The target is the replication associated protein of Staphylococcus haemolyticus.

Target sequence: MKSVKEISEELEVSKQTVFNNIKRLNIETVKQDNTSFIKNDVDVEKIIQRVIRNKKKYGFESANVSSEKVKTDNKKKRI

Starting antibody Fv, each chain numbered sequentially: VH: QVQLQQSGAEVKKPGSSVKVSCKASGGTFSNNAMSWVRQAPGQGLEWMGGIDHLLGTANYAQKFQGRVTITADESTSTAYMELSSLRSEDTAVYYCAQHGVTEPGLSYWGKGTLVTVSS VL: SYVLTQPPSASGTPGQRVAISCSGSNSNSKRLFKHWYQQLPGAAPKLLIYSYSYRASGVPDRFSGSNSGTSASLAISRLQSEDEADYYCAASNLLKGTTVFGGGTKVTVL

Folding the sequences together gives this model.
Amino acid sequence: MKSVKEISEELEVSKQTVFNNIKRLNIETVKQDNTSFIKNDVDVEKIIQRVIRNKKKYGFESANVSSEKVKTDNKKKRI
Amino acid sequence: QVQLQQSGAEVKKPGSSVKVSCKASGGTFSNNAMSWVRQAPGQGLEWMGGIDHLLGTANYAQKFQGRVTITADESTSTAYMELSSLRSEDTAVYYCAQHGVTEPGLSYWGKGTLVTVSS
Amino acid sequence: SYVLTQPPSASGTPGQRVAISCSGSNSNSKRLFKHWYQQLPGAAPKLLIYSYSYRASGVPDRFSGSNSGTSASLAISRLQSEDEADYYCAASNLLKGTTVFGGGTKVTVL
């Protein structure tokens, strides 16, 4: 079982980036103590795979960069 | 389902190169990644490298850095593995294998291509 | 230079349970996912277990996988003659885009 926070830190992306990919994969999260986590190891693997591929495709910056700047920098590569 | 058709067996001399092809059908080539795995006679599986067809990026096992080149042609749904400076110990069956999305891992395998390196 | 270690062989009689270990050479990456492959004599490998414990489509439920940190285990319950094959664990690093195979375990059904 792995939290959204752990995934975002390991992949150096924002938590919102991880949530967006979870939503696209239709994966269910479980919320405990204001922390969202993924129960199944297969779902963790799918989320990580998708985030890494999108990060490489669109050139996402680390979690230390604002989401607005990341969106602006990758705008013309969305197609 | 995905089917992977590999090029035929080859006999090569030491010092030459070989290029093995792997054509995918029955799936989406550009959204997947493909690995190359070899197996010398009586030996285990050895991952050589892979390519992400969407990103066009290839990654190689350290043992093969500098001798292997993995490429893909999206228009023909075909991946290629080229191994240079061949030696007798490169005699092996070379497999292509496509990564799955629903079932992570090497979900689809070609039947293999025998490459024999002899003088 | 990450290495996966498996026993070179394992054996059992029909109906028994056989387990195969797969140990990593270090514990430094939480980004490794372990999979298992079966290779029948003369055949290409096929995916057996993915993401530590999930059976690939068509794999009988007598095959099971588990994870214990840096180690993984494949178990074959109710061993049958057709289970005589080579079994490989593999670890995939999704961040690096690399995969490593273990040395393989030959399972013999006595």

Every structure and outcome here is a computed view of the interface, with nothing measured at the bench.

## Mutant 1: light 33 and 95

With light F33Y and L95Q, predicted binding moves downward from the starting design, our first parent sequence. Light F33 in CDR-L1 lies against target V44, E45 and I48, and light L95 in CDR-L3 meets target I52. Both substitutions add polarity beside hydrophobic helix residues, a plausible cost, but the mutant cannot be placed reliably enough to read its contacts.

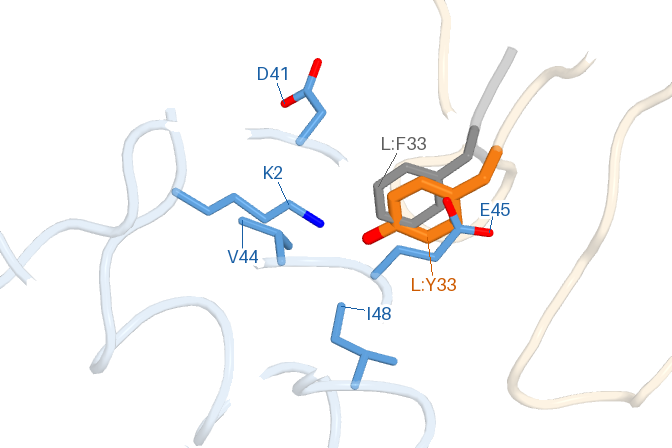
Light F33Y near target V44, E45 and I48, with the old side chain gray, the new one orange and target residues blue. Each close-up shows one of several predicted models, with close polar atoms joined by dashes; the text counts only contacts that most of the models share.

## Mutant 2: light 50, 52 and 95

Together, light Y50D, Y52F and L95F reduce predicted binding. The original side chains touch target V42, D41 and I52, respectively. An aspartate at framework position 50 may be a poor partner for the target valine, but the mutant's placement is too uncertain to say.

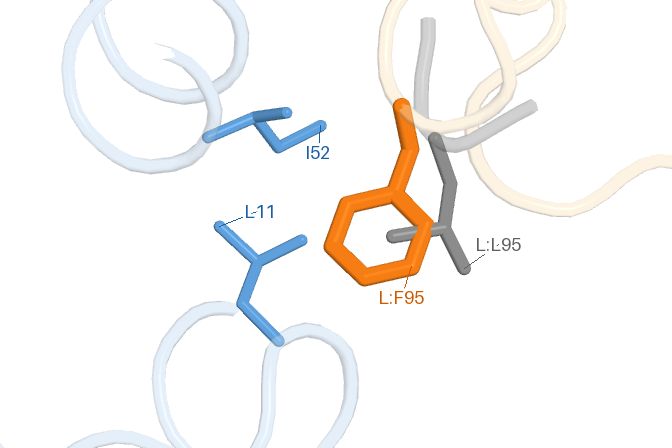
Light L95F, overlaid on the parent's pose, near target L11 and I52.

## Mutant 3: light 30

The computed affinity of light K30I comes out ahead, and this becomes the parent sequence. The CDR-L1 lysine only grazes target K2 and E10, whereas isoleucine settles against target K2, E6, I7 and E10. It probably buries nonpolar surface on target I7 and the aliphatic stems of the charged residues, while removing a positive charge near target K2.

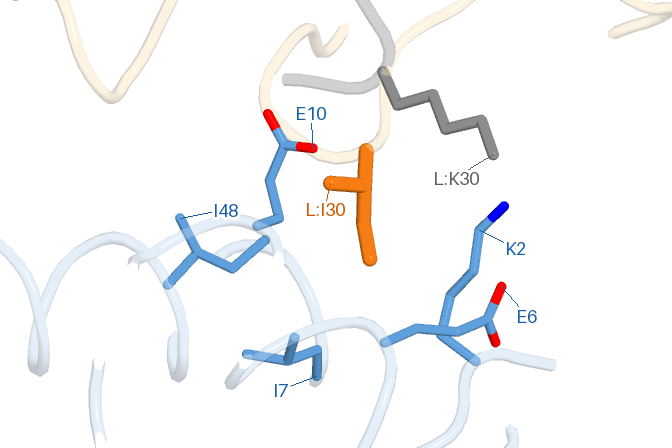
Light K30I with target K2, E6, I7 and E10.

## Mutant 4: heavy 52 and 54, light 30

After heavy D52E, heavy L54E and light I30V, modelled binding deteriorates. In CDR-H2, the salt bridge from heavy 52 shifts from target R53 to K56, while heavy E54 pairs with target R53 and K57, replacing the leucine's packing. The backbone hydrogen bond between heavy N31 and target R53 disappears. Light V30 gives up target E6 and I7, though it reaches I48. The new ion pairs apparently do not repay these losses.

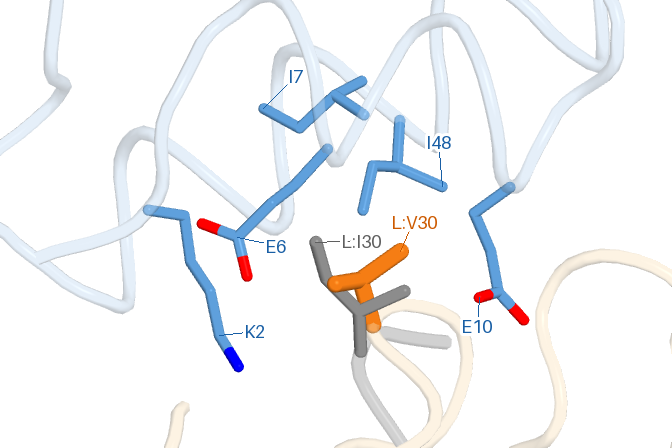
Light I30V with target K2, E6, I7, E10 and I48.

## Mutant 5: heavy 54, light 54 and 95

Heavy L54Y, light Y54A and light L95V move predicted binding upward, and all are carried forward. Heavy Y54 keeps target R53 and K57, offering their long side chains a flat ring. Light V95 holds target I52 and adds a backbone hydrogen bond to K56. Light A54 in CDR-L2 loses a hydrogen bond to the target D41 backbone and most contact with V42, while light F33 and S51 pick up target D41. No single substitution can take the credit.

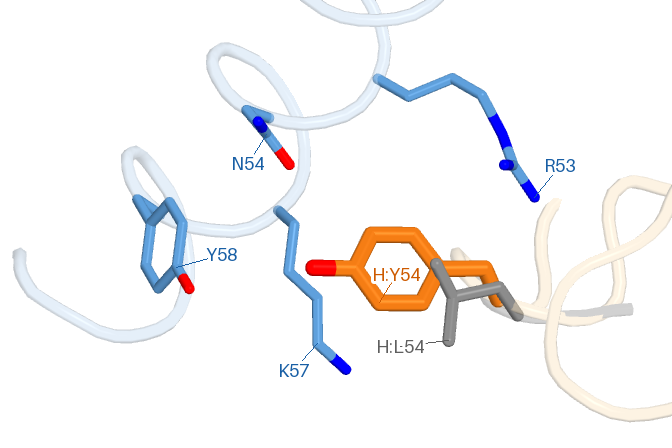
Heavy L54Y with target R53, N54, K57 and Y58.

## Mutant 6: light 31 and 54

The effect of light R31V with A54N is to improve modelled binding, so both join the parent sequence. Light V31 trades a salt bridge with target E10 for simple packing. Light N54 restores contact with target V42, as does heavy P104. An exposed ion pair competes with water, so better surface fit may be worth more here.

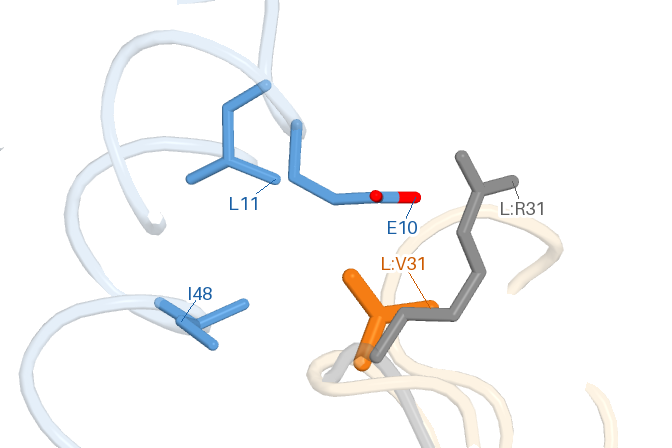
Light R31V with target E10, L11 and I48.

## Mutant 7: heavy 54 and 55

For heavy Y54T with L55F, expected affinity falls behind the parent's. Threonine hydrogen-bonds to target R53, but loses the tyrosine's packing and its backbone hydrogen bond to target K57. Heavy F55 retains target K56 and K57 but not R53. Heavy N31 and light V95 also lose their backbone hydrogen bonds, suggesting a general loosening at this end of the target helix.

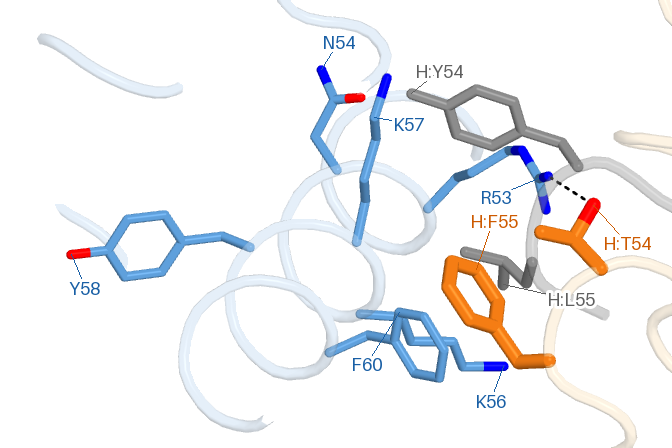
Heavy Y54T and L55F with target R53, K56, K57 and Y58.

## Mutant 8: light 33

With light F33Y alone, predicted binding weakens. Tyrosine keeps target V44 and E45 but loses I48, which light I30 now touches instead. The only chemical difference is a hydroxyl, so I infer that its bulk or its need for water shifts the ring off a useful hydrophobic contact.

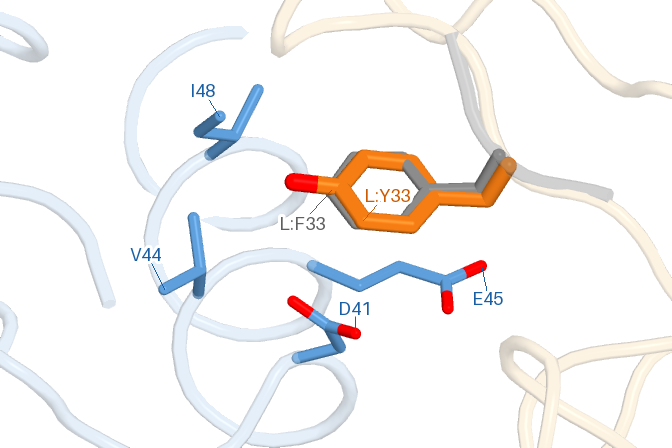
Light F33Y with target D41, V44, E45 and I48.

## Mutant 9: heavy 52 and 55

Heavy D52N and L55I send computed binding downward. Asparagine is about the size of aspartate but neutral, and the salt bridge to target R53 goes with no lasting contact in its place. The heavy N31 backbone bond to target R53 goes too, and heavy I55 loses target K57. The missing charge is a likely cause, though it is not isolated.

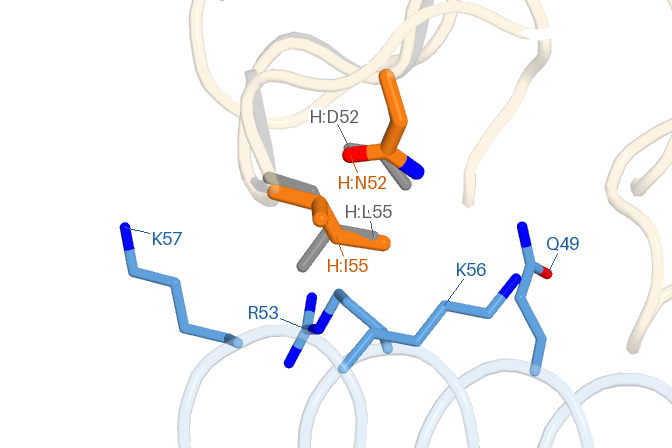
Heavy D52N and L55I with target R53, K56 and K57.

## Mutant 10: heavy 54, light 51

Heavy Y54W with light S51V improves predicted binding, giving a new parent sequence. The larger indole preserves the contacts with target R53 and K57, including the backbone hydrogen bond, and extends to target Y58. Light V51 gives up a hydrogen bond to target E45 but fits against D41, V42 and E45. Added burial at either site may outweigh the contacts that heavy T102 and P104 lose with target K46.

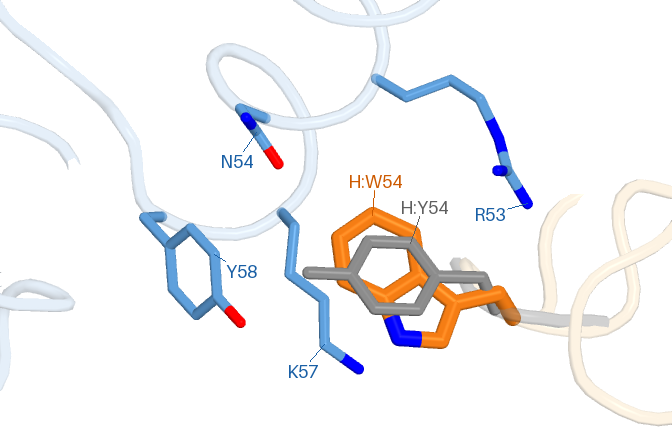
Heavy Y54W with target R53, K57 and Y58.

## Mutant 11: light 94

The modelled affinity of light L94S comes out behind. Leucine spans target E45, I48 and Q49. Serine hydrogen-bonds to target E45 and Q49 but cannot reach I48, and light V51 loses target E45. This single substitution suggests that nonpolar coverage here is worth more than the new hydrogen bonds.

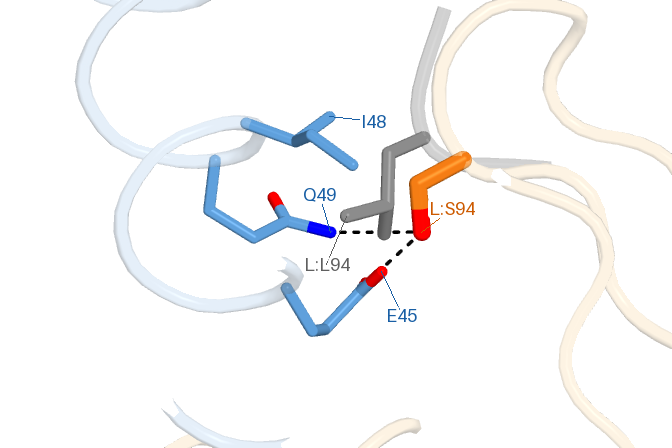
Light L94S with target E45, I48 and Q49.

## Mutant 12: heavy 32, light 96

After heavy N32D and light K96E, predicted binding remains comparable, and the parent sequence stays. Heavy N32 only brushes target R53, and aspartate finds no stable partner. Light 96 skims target K56 either way, with glutamate also grazing target I79. Both positions seem too peripheral for these charges to matter.

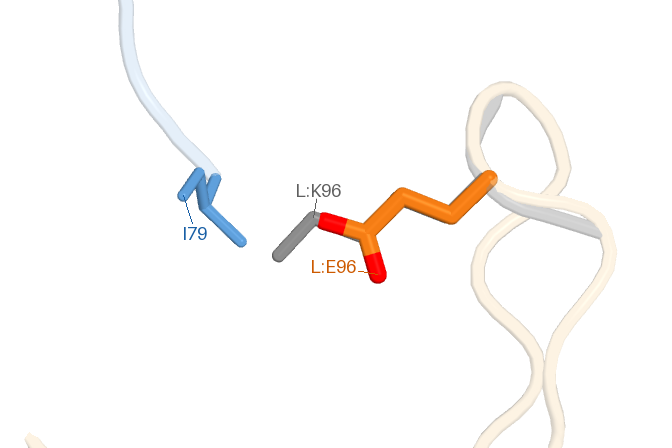
Light K96E with target I79.

## Mutant 13: heavy 52, light 95

With heavy D52N and light V95Y, computed binding drops sharply. Light Y95 keeps the valine's contacts with target I52 and K56. Heavy N52 again loses target R53, as does heavy N31, and heavy W54 loses target Y58 and its backbone bond to K57. The aspartate probably helps seat its neighbors, although the bulky tyrosine may share the blame.

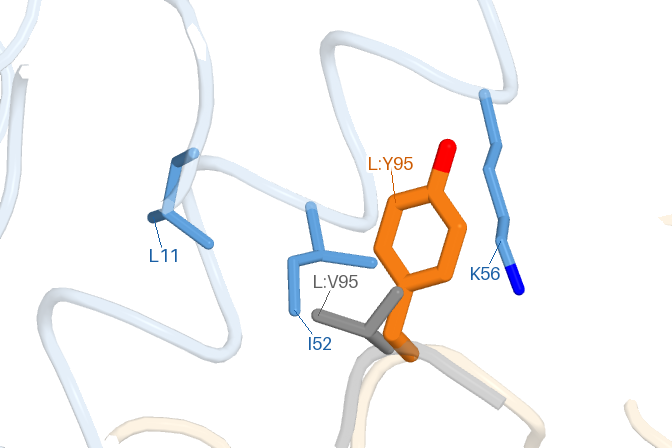
Light V95Y with target L11, I52 and K56.

## Mutant 14: light 50 and 96

Light Y50L and K96Y greatly reduce predicted binding. Light L50 still touches target V42, and light Y96 makes only glancing contact with target R78 and I79. Light L94 loses target E45 and light V95 loses target I52, but other contacts are gained. These changes do not readily explain so large a fall.

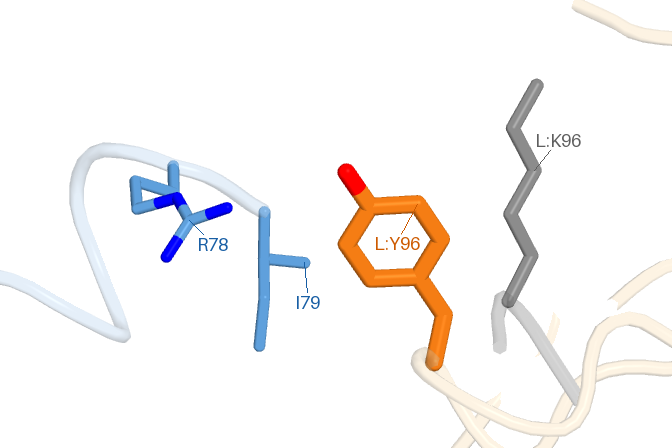
Light K96Y with target R78 and I79.

## Mutant 15: heavy 54 and 55, light 94

With heavy W54D, heavy L55E and light L94R, expected affinity comes out far behind. Heavy D54 forms a salt bridge with target R53, but heavy D52 loses its own, and the indole's broad contact is gone. Heavy E55 retains only target K56. Light R94 pairs with target E45 and hydrogen-bonds to Q49 while abandoning I48. Complementary charge appears a poor exchange for this packing.

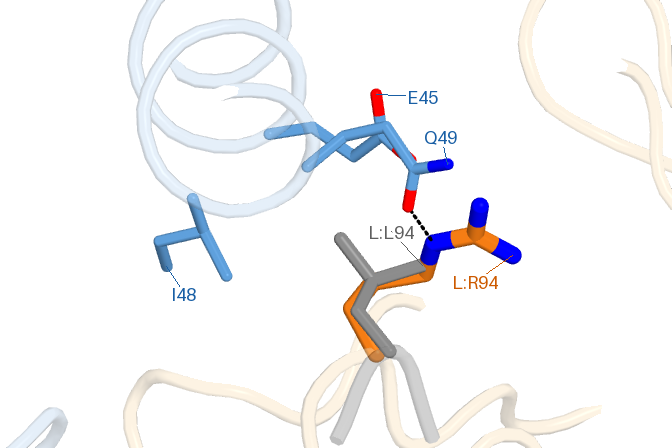
Light L94R with target E45, I48 and Q49.

## Mutant 16: light 33 and 95

After light F33W and V95W, modelled binding deteriorates. Light W33 gains target D41 but loses I48, and light W95 adds target K55. CDR-H3 regains target K46, while light I30 loses target K2 and light Y52 loses target D41. The larger rings seem to redistribute contacts without improving the fit.

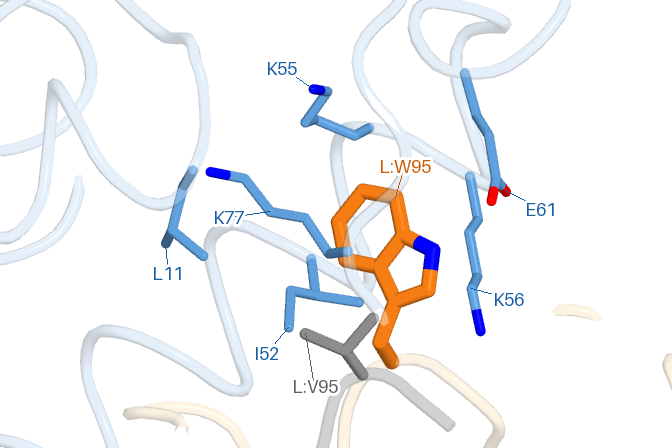
Light V95W with target I52, K55 and K56.

## Mutant 17: heavy 104, light 33

Heavy P104E and light F33Y move predicted binding downward. The CDR-H3 proline rests on target V42 and E45. Glutamate reaches target K46 but brings a negative charge close to target E45, probably a repulsive pairing. Light Y33, already unfavorable alone, holds only target E45, so the glutamate's own cost is uncertain.

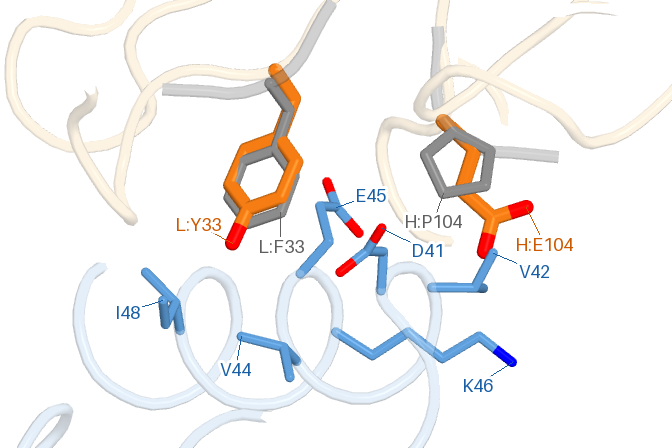
Light F33Y and heavy P104E with target V42, V44, E45, K46 and I48.

## Mutant 18: light 33

Light F33K alone reduces computed binding severely. Lysine touches target E45 without forming a salt bridge and loses V44 and I48. Light V51 also loses target E45, and light L94 loses target Q49. A flexible, charged side chain presumably cannot replace the ring over this hydrophobic patch.

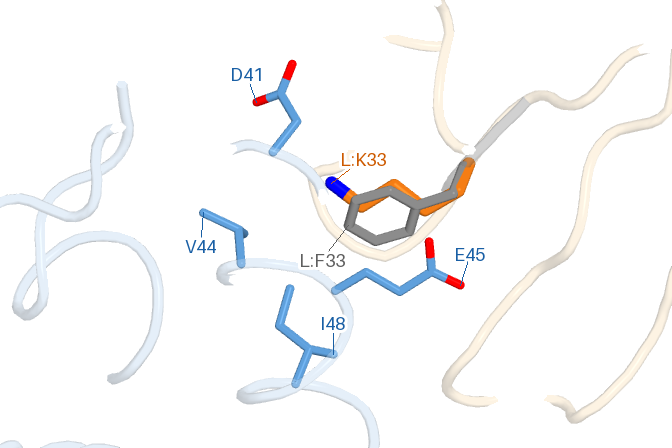
Light F33K with target V44, E45 and I48.

## What the target wants

The best design overall is mutant 10, predicted to bind far better than the start and modelled with a confident interface. Relative to the start, it carries heavy L54W and light K30I, R31V, S51V, Y54N and L95V.

Final sequences: VH: QVQLQQSGAEVKKPGSSVKVSCKASGGTFSNNAMSWVRQAPGQGLEWMGGIDHWLGTANYAQKFQGRVTITADESTSTAYMELSSLRSEDTAVYYCAQHGVTEPGLSYWGKGTLVTVSS VL: SYVLTQPPSASGTPGQRVAISCSGSNSNSIVLFKHWYQQLPGAAPKLLIYVYSNRASGVPDRFSGSNSGTSASLAISRLQSEDEADYYCAASNLVKGTTVFGGGTKVTVL

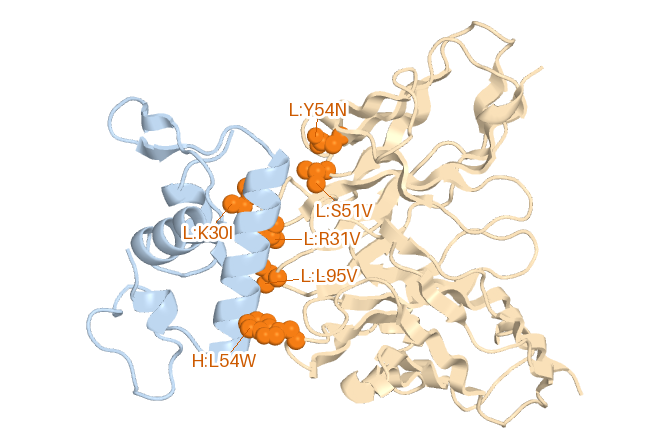
The whole final complex, with the target pale blue, the binder pale orange and side chains that differ from the start as orange spheres.

Although the target's helices are rich in charge, the predictions mostly favor nonpolar side chains that fit against them. The clearest evidence comes from single substitutions: isoleucine at light 30 against target K2, I7 and E10, phenylalanine at light 33 over target V44, E45 and I48, and leucine at light 94 across target E45, I48 and Q49.

Combined substitutions support a large aromatic at heavy 54 against target R53, K57 and Y58, leucine at heavy 55 along target K56 and K57, and compact valines at light 31, 51 and 95. They also favor keeping light Y50 and heavy P104 on target V42. The charge to preserve is heavy D52, paired with target R53, since every mutant that alters it is predicted to bind worse.

The predictions disfavor trading the packing at heavy 54 or light 94 for hydrogen bonds or salt bridges, and adding a hydroxyl, bulk or charge at light 33. With less certainty, they also argue against aromatics at light 95 and an acidic side chain beside target E45.